The starting design is an antibody Fv, made of a heavy chain (HC) and a light chain (LC), modelled against a bacterial rubredoxin-like domain-containing protein.

Target sequence: MKNYQCSKCGTALQSDKTPSAFNCPKGGHHQWTDLGEVGPNNYQCKKCGLLLKSKNTPSAFNCPSGGHHQWTKL

Starting design: VH: EVQLVQSGAEVKKPGASVKVSCKASGYTFTDYGMHWVRQAPGQGLEWIGGITIEDNVIVYRRKFQGRVTMTADTSTSTVYMELSSLRSEDTAVYYCARDAGKLRFDVWGQGTLVTVSS VL: DVQVTQSPSSLSASVGDRVTITCRSSQSQSNDNGKIYLSWYLHKPGKAPQLLIYEASNRASGVPDRFSGSGSGTDFTLTISSLQPEDFATYYCMQGFEYLSTFGQGTKVEIK

Folding the sequences together gives this model.
């Protein structure tokens, strides 16, 4: 089970597989980033505001607000 | 007959957690999605999140991210929604709804009242 | 997040009237996979919501043909061709994309 986020629309979800790319709210296809394994720790990105539960510090790549995520462990 | 039967009403204090169950019957559980929707007093319907059972994809509305956990147990055909760090504004009737695809919520549970009060 | 706005927020009408409710989103509905994620629901106090229309224009099983839906892109419409006493309720559109869903704020229909 991994956390994914679309770098275009910011949608976040948990999935065992890469999610479907169809029908992105920002038009065209989603651009999913694998943020790492789901786990018990709360992290929040200071840029895009995404709050997720992760095993380790999530990947910094492809923040929907541009550049890299800035994760804070809560 | 297709049915979704939810667990009973809950009264909770601020800061607690609540776990609501939704037991499905009368259909192939894994062929459909399951979503949670709530209505606070005097408010409209609010989508909380959903599970695509077959693909095991779980999505939450952003405002609930980090406070909500949804799980499915295929052996009992039951979906659970747990909401933590409860606040008074979480007082609502919570519904489960079956997704027949393309957000076609064709069958709904009877609703579960969750009251959060001091 | 996608914003979905219904219009009007409320209305009063007589039995037999034609009622039109509009649902507008901040983002266009894409049909790139043949999927249209737009549905309409009826909700009465003390009862679970009831599906009326799915995929913008298809009536759900058991829904009277006085209910119809239309639209595409950002603008969708629910029409009740001849309002009946049992049609007083709050009506919601729900618009989504592959994984995200959003309800409109609702339209309360009161029958005189």
């Amino acid at each position: 089970m991994k956390n994914y986020q679309c770098s275009k629309c910011g949608t976040a979800l948990q999935s065992d597989k890469t999610p479907s790319a169809f029908n992105c709210p920002k038009g065209g296809h989603h651009q999913w980033t694998d943020l790492g394994e789901v786990g018990p720790n709360n992290y929040q990105c200071k840029k895009c505001g995404l709050l997720l539960k992760s095993k380790n510090t999530p990947s910094a790549f492809n923040c929907p607000s541009g550049g890299h995520h800035q994760w804070t462990k809560l | 007959e297709v049915q979704l039967v939810q667990s009973g009403a809950e009264v909770k204090k601020p800061g607690a957690s609540v776990k609501v169950s939704c037991k499905a019957s009368g259909y192939t559980f894994t062929d459909y999605g399951m979503h949670w929707v709530r209505q606070a007093p005097g408010q409209g319907l609010e989508w909380i999140g959903g599970i695509t059972i077959e693909d095991n994809v779980i999505v939450y509305r952003r405002k609930f991210q980090g406070r909500v956990t949804m799980t499915a147990d295929t052996s009992t055909s039951t979906v659970y929604m747990e909401l933590s760090s409860l606040r008074s504004e979480d007082t609502a009737v919570y519904y489960c709804a079956r997704d027949a695809g393309k957000l076609r919520f064709d069958v709904w549970g009877q609703g579960t009242l969750v009251t959060v009060s001091s | 997040d996608v914003q979905v706005t219904q219009s009007p927020s409320s209305l009063s009408a007589s039995v037999g009237d034609r009622v039109t409710i509009t649902c507008r989103s901040s983002q266009s509905q894409s049909n790139d996979n043949g999927k249209i994620y737009l549905s309409w629901y009826l909700h009465k106090p003390g009862k679970a919501p009831q599906l009326l229309i799915y995929e913008a224009s298809n009536r759900a099983s058991g829904v009277p043909d006085r209910f119809s839906g239309s639209g595409s892109g950002t603008d969708f419409t629910l029409t009740i061709s001849s309002l009946q006493p049992e049609d007083f309720a709050t009506y919601y559109c729900m618009q989504g994309f592959e994984y995200l869903s959003t309800f409109g704020q609702g339209t309360k229909v009161e029958i005189k």

Nothing here has been measured at the bench: every structure and every effect on binding is a model's prediction. Residues are numbered sequentially along each chain, not by an antibody scheme.

The Fv sits on two patches. HC CDR-H2 lies along a target strand, where HC Ile58 pairs backbone to backbone with target Gln14, HC Val57 and Val59 cover target Leu13, and HC Asn56 hydrogen-bonds to nearby target Asp16. LC CDR-L1 and CDR-L3 meet the target loop running from Pro19 to Pro25, and LC Tyr99 spans both patches. Each variant is built on the best design so far, called the parent, and compared with it.

## Variant 1: LC D32E

LC Asp32 in CDR-L1 rests against target Phe22 and hydrogen-bonds to the backbone of target Asn23. Lengthening it by one carbon is expected to make little difference, so the parent stays. Glutamate trades both contacts for a hydrogen bond to target His29, apparently an even exchange.

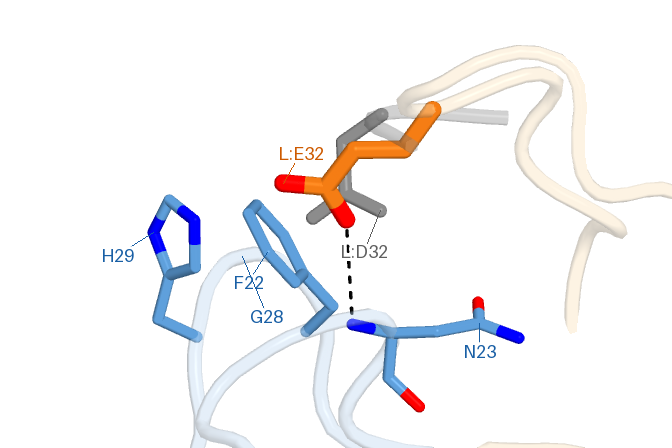
LC D32E, with the old side chain in gray, the new one in orange, and target Phe22, Asn23, Gly28 and His29 in blue. The close-ups each come from a single predicted structure, whose polar contacts are dashed; the text goes by what most predictions agree on, which may be fewer bonds.

## Variant 2: HC N56M and LC Q27W

HC Asn56 bonds to target Asp16, while LC Gln27 in CDR-L1 lies against target Pro25. Replacing both with larger, more hydrophobic residues is expected to hurt. The variant cannot be placed reliably, so its contacts are unknown. Methionine cannot donate asparagine's side-chain hydrogen bond and tryptophan may crowd the loop, but their effects cannot be separated.

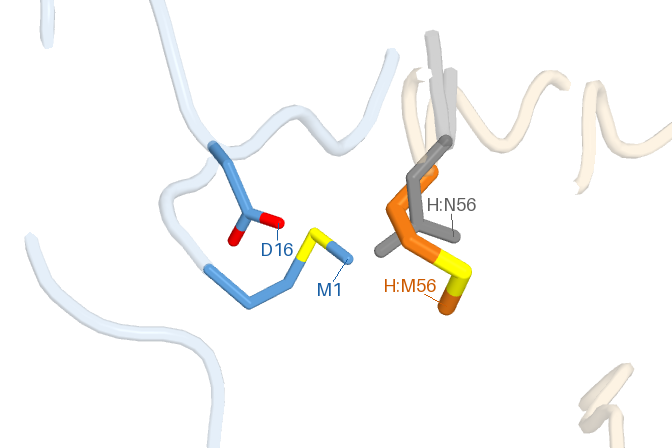
HC N56M beside target Met1 and Asp16.

## Variant 3: HC A100P with LC N33D, A56V and E98T

Neither HC Ala100 in CDR-H3 nor LC Ala56 in CDR-L2 has a steady target contact. LC Asn33 touches target Phe22, and LC Glu98 lies against target Ser20, hydrogen-bonds to it and pairs backbones with target Asn23. Together the four mutations are expected to hurt. No dependable binding geometry emerges. Disturbed contacts with the target loop are a plausible cause, though no single mutation can be blamed.

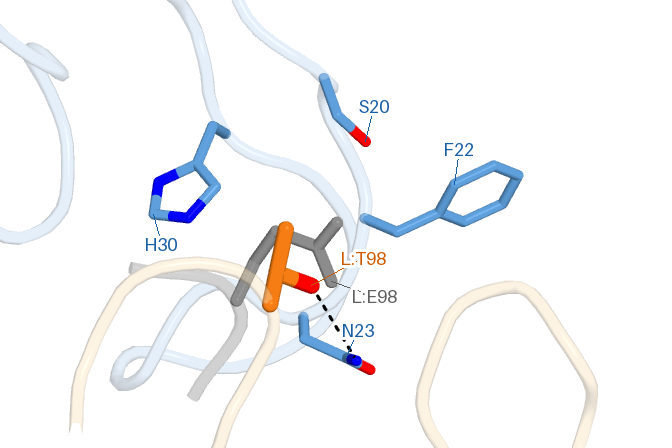
LC E98T with target Ser20, Phe22, Asn23 and His30.

## Variant 4: LC Y99L

LC Tyr99 in CDR-L3 nestles among target Leu13, Pro19, Ser20 and Trp32 and hydrogen-bonds to the Ser20 backbone. Leucine here is expected to hurt badly. The model finds no convincing complex. Leucine is hydrophobic too, but it is shorter and has neither ring nor hydroxyl, so it probably cannot fill the same site.

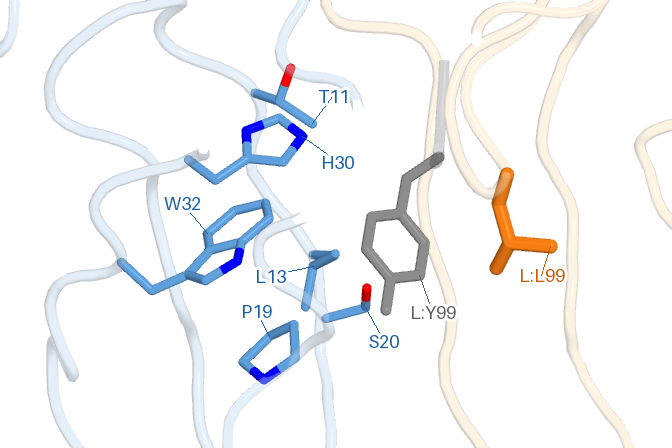
LC Y99L laid onto the parent's pose, among target residues including Leu13, Pro19, Ser20 and Trp32.

## Variant 5: HC N56D and I58L with LC Y99F and L100I

All four positions touch the target: HC Asn56 at Asp16, HC Ile58 at Gln14, LC Tyr99 around Leu13 and Trp32, and LC Leu100 at Thr11. This set of conservative swaps is expected to hurt greatly, and it leaves the pose uncertain. Aspartate may repel target Asp16, and phenylalanine lacks tyrosine's hydroxyl. Either could matter, as could the altered branching at the other two positions.

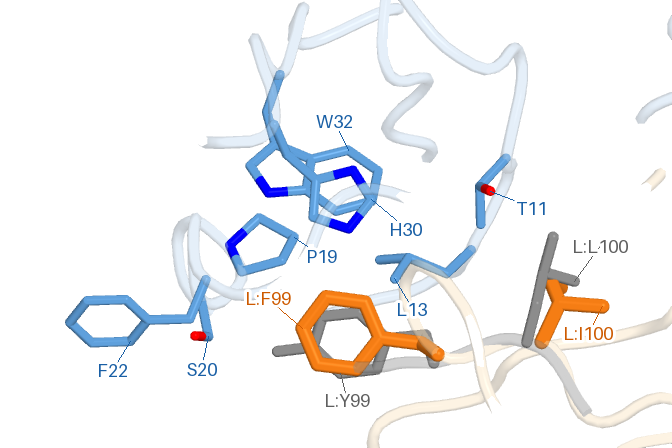
LC Y99F and L100I laid onto the parent's pose, near target residues including Thr11, Leu13, Ser20 and Trp32.

## Variant 6: HC N56L

Here the only change is to HC Asn56, the hydrogen-bond partner of target Asp16. The mutation is expected to hurt severely. There is no trustworthy pose to inspect, but leucine is close to asparagine in size, which suggests that the trouble is a nonpolar group beside a charged carboxylate.

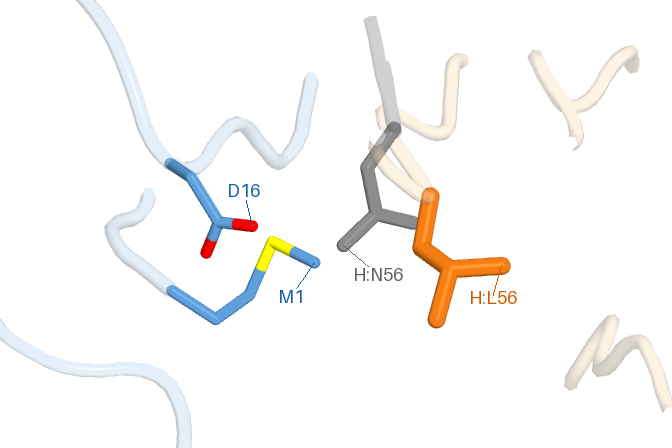
HC N56L laid onto the parent's pose, with target Met1 and Asp16.

## Variant 7: LC E98S and S101A

In CDR-L3, LC Glu98 engages target Ser20 and Asn23, whereas LC Ser101 has no lasting target contact. Shrinking both is expected to help, and this variant becomes the parent.

LC Ser98 hydrogen-bonds to target His30, while LC Ala101 stays off the target. Elsewhere, LC Asp32 loses its bond to target Asn23, and LC Tyr99 stops pressing on target Ser20 but keeps its hydrogen bond there. A small polar residue may fit this loop better than a long acidic one, although the two mutations are not tested apart.

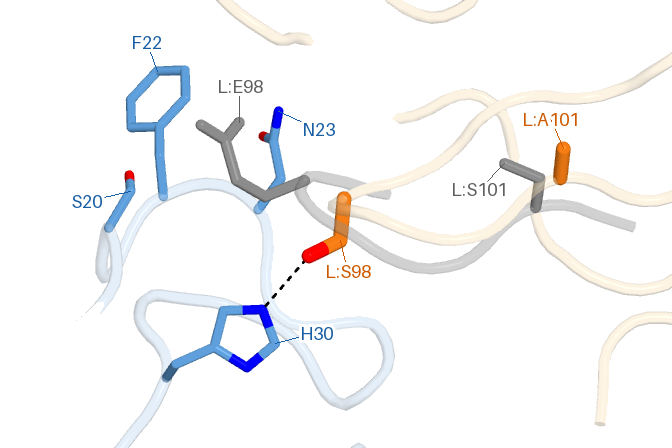
LC E98S and S101A with target Ser20, Phe22, Asn23 and His30.

## Variant 8: LC Y99L

In the new parent, LC Tyr99 still touches target Leu13, Pro19 and Trp32 and bonds to the target Ser20 backbone. Once again leucine is expected to hurt badly, with no reliable placement of the Fv. The need for tyrosine seems to survive the changes around it.

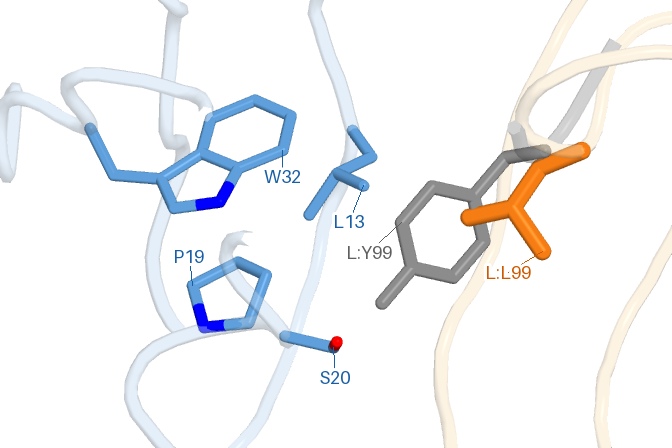
LC Y99L with target Leu13, Pro19, Ser20 and Trp32.

## Variant 9: HC V57K

HC Val57 lies on target Leu13, next to the backbone pairing of CDR-H2 with the strand. A lysine is expected to hurt a great deal. Its contacts cannot be read with confidence, but a long, charged side chain is probably a poor substitute for a compact, β-branched one against leucine.

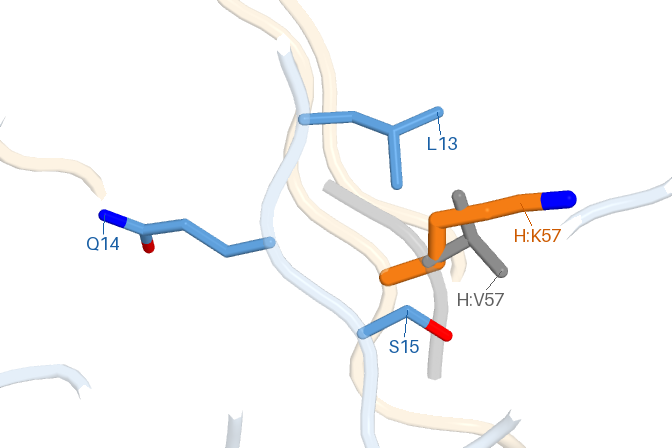
HC V57K beside target Leu13, Gln14 and Ser15.

## Variant 10: HC G33S and LC S98I

HC Gly33 in CDR-H1 makes no steady target contact, and LC Ser98 bonds to target His30. The pair of mutations is expected to hurt. LC Ile98 leans on target Asn23 and bonds to it through its own backbone, and LC Tyr99 regains its packing against target Ser20. However, the His30 bond goes, as does one from the HC Gly66 backbone to target Lys53. Losing the serine hydroxyl may be the cost, though HC Ser33, still off the target, could act indirectly.

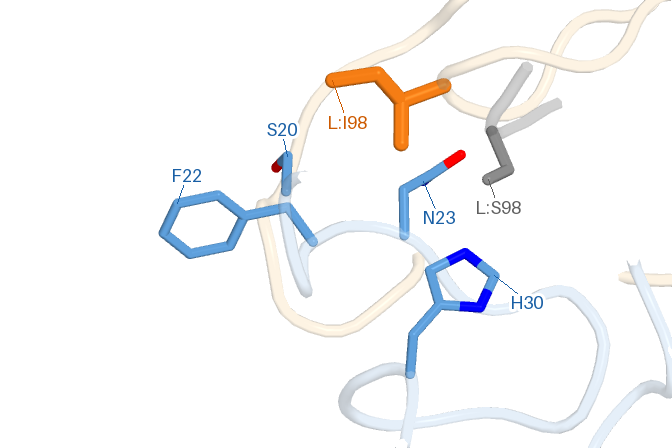
LC S98I with target Ser20, Phe22, Asn23 and His30.

## Variant 11: HC L103R

HC Leu103 sits in CDR-H3 without any consistent target contact. Arginine here is expected to help, and it is carried forward. It makes no steady contact either, but LC Tyr37 gains a hydrogen bond to target Asn23. The effect may be indirect, and the contacts do not show how it arises.

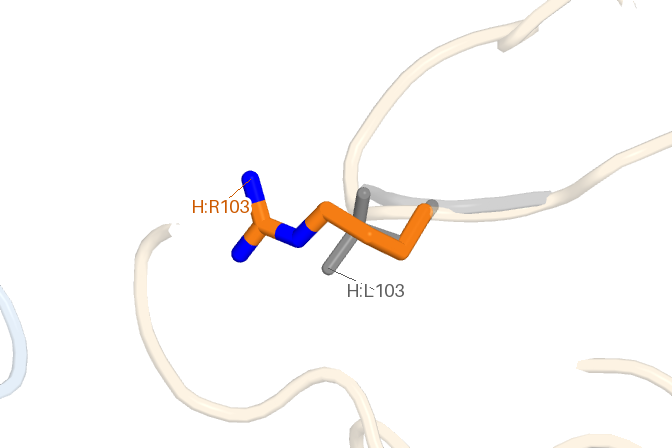
HC L103R, with no target residue close enough to draw.

## Variant 12: HC V57T

This mutation keeps the branched shape of HC Val57, which rests on target Leu13, and turns one methyl group into a hydroxyl. The expected effect is about neutral, so the parent keeps valine. Threonine holds on to Leu13 and also touches and hydrogen-bonds to target Ser15. HC Ile58 now reaches target Met1, and HC Gln65 bonds to the backbone of target Leu51. The cost of stripping water from the hydroxyl may offset these gains.

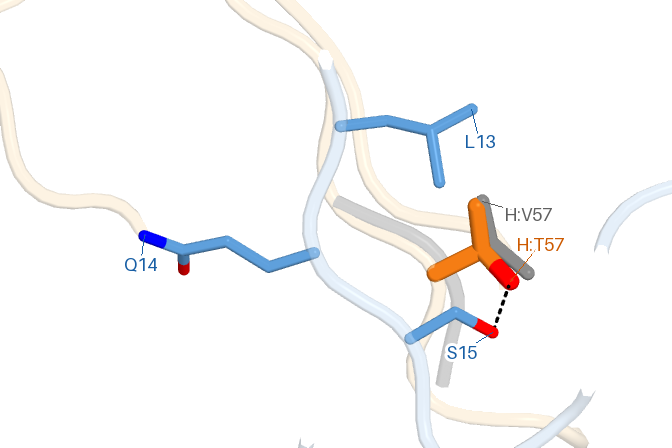
HC V57T beside target Leu13, Gln14 and Ser15.

## Variant 13: LC N33E and Y99D

LC Asn33 has no steady contact in this parent, while LC Tyr99 retains its site among target Leu13, Pro19, Ser20 and Trp32. Making both acidic is expected to hurt severely. LC Asp99 touches target Leu13 and bonds to His30, but gives up Pro19, Trp32 and the Ser20 backbone. LC Leu100 also loses target Thr11, and LC Glu33 stays clear of the target. A small charged group in a largely hydrophobic site is the likeliest cause.

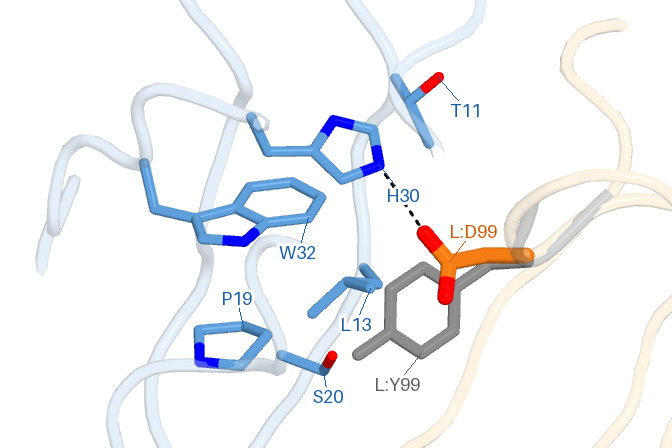
LC Y99D with target Thr11, Leu13, Pro19, Ser20, His30 and Trp32.

## Variant 14: HC V57T with LC S30L, N31D and D32E

In the parent, HC Val57 covers target Leu13 and LC Asn31 hydrogen-bonds to target Asn23, while LC Ser30 and Asp32 lack steady contacts. The combination is expected to help, and all four mutations pass into the parent.

HC Thr57 again bonds to target Ser15, with the same added HC contacts at target Met1 and Leu51. LC Glu32 settles against target Phe22, LC Asp31 only grazes target Asn23, and LC Leu30 remains off the target. HC V57T and LC D32E were each neutral alone, the latter in an earlier parent, so the benefit may come from the other two mutations or from the set acting together.

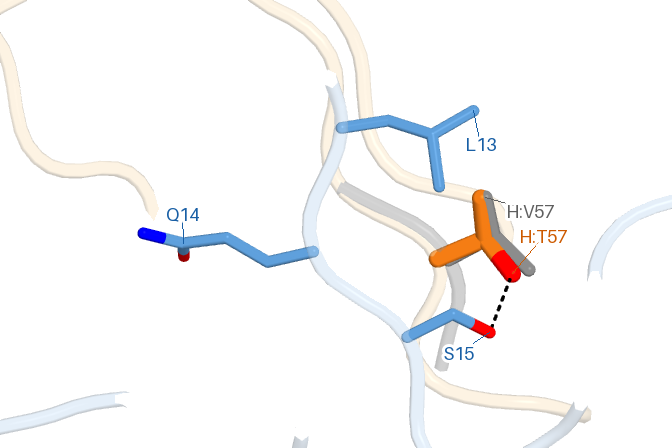
HC V57T with target Leu13, Gln14 and Ser15.

## Variant 15: HC A100P and G101K with LC I36T and A101L

HC Ala100 and Gly101 lie in CDR-H3, LC Ile36 in CDR-L1 and LC Ala101 in CDR-L3, and none steadily touches the target. Changing all four is expected to help, and the mutations are kept. The new residues make no steady contacts either, but HC Asp55 gains a backbone pairing with target Asp16, and LC Asp31 now rests on target Asn23. Adding proline and removing glycine may stiffen CDR-H3, though the contacts cannot say which mutation matters.

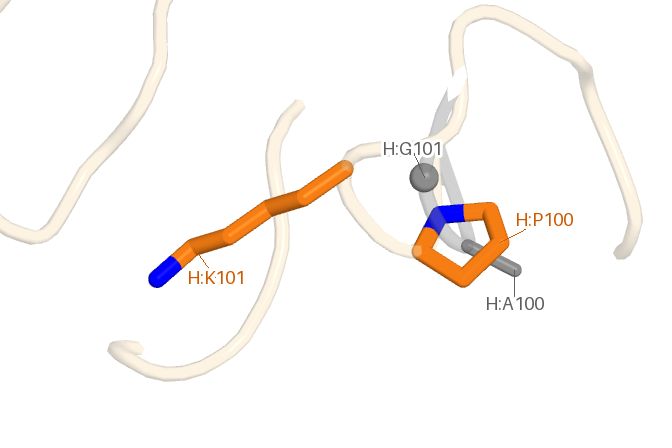
HC A100P and G101K, with no target residue near enough to show.

## The resulting design

Variant 15 is the best overall, and is predicted to be a large improvement on the start, with a confidently modelled interface. It carries HC V57T, A100P, G101K and L103R, and LC S30L, N31D, D32E, I36T, E98S and S101L, the last by way of alanine.

Final design: VH: EVQLVQSGAEVKKPGASVKVSCKASGYTFTDYGMHWVRQAPGQGLEWIGGITIEDNTIVYRRKFQGRVTMTADTSTSTVYMELSSLRSEDTAVYYCARDPKKRRFDVWGQGTLVTVSS VL: DVQVTQSPSSLSASVGDRVTITCRSSQSQLDENGKTYLSWYLHKPGKAPQLLIYEASNRASGVPDRFSGSGSGTDFTLTISSLQPEDFATYYCMQGFSYLLTFGQGTKVEIK

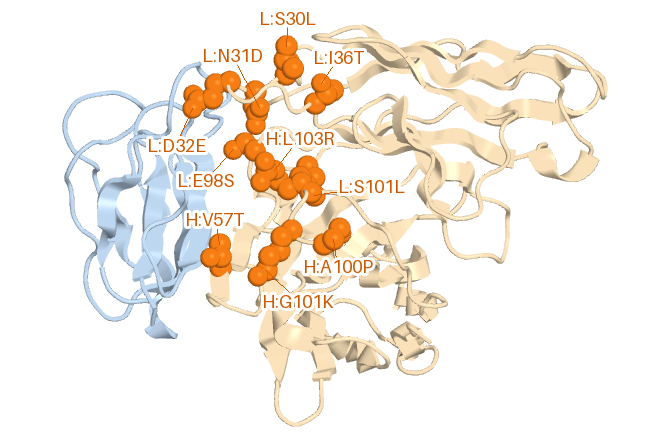
The whole final complex, with the target in pale blue, the binder in pale orange and side chains that differ from the start as orange spheres.

## What this target wants

The predictions most clearly favor tyrosine at LC 99, set against target Leu13, Pro19 and Trp32 and bonded to the Ser20 backbone. Along the target strand they favor backbone pairing through HC Ile58, flanked by compact side chains over target Leu13: valine or threonine at HC 57, and the valine at HC 59, which is never varied. HC Asn56 is worth keeping, since every variant that replaces it fares worse, although it ends up against target Met1 instead of Asp16.

At the target loop, the favored designs have a small polar serine at LC 98 that bonds to target His30. The final design also places LC Asp31 and Glu32 against target Asn23 and Phe22, though these arrive within a group of mutations. Positions off the interface deserve attention too, as HC L103R shows.

The predictions argue against a smaller or charged residue at LC 99, a hydrophobic one at HC 56, lysine at HC 57 and, less certainly, isoleucine at LC 98.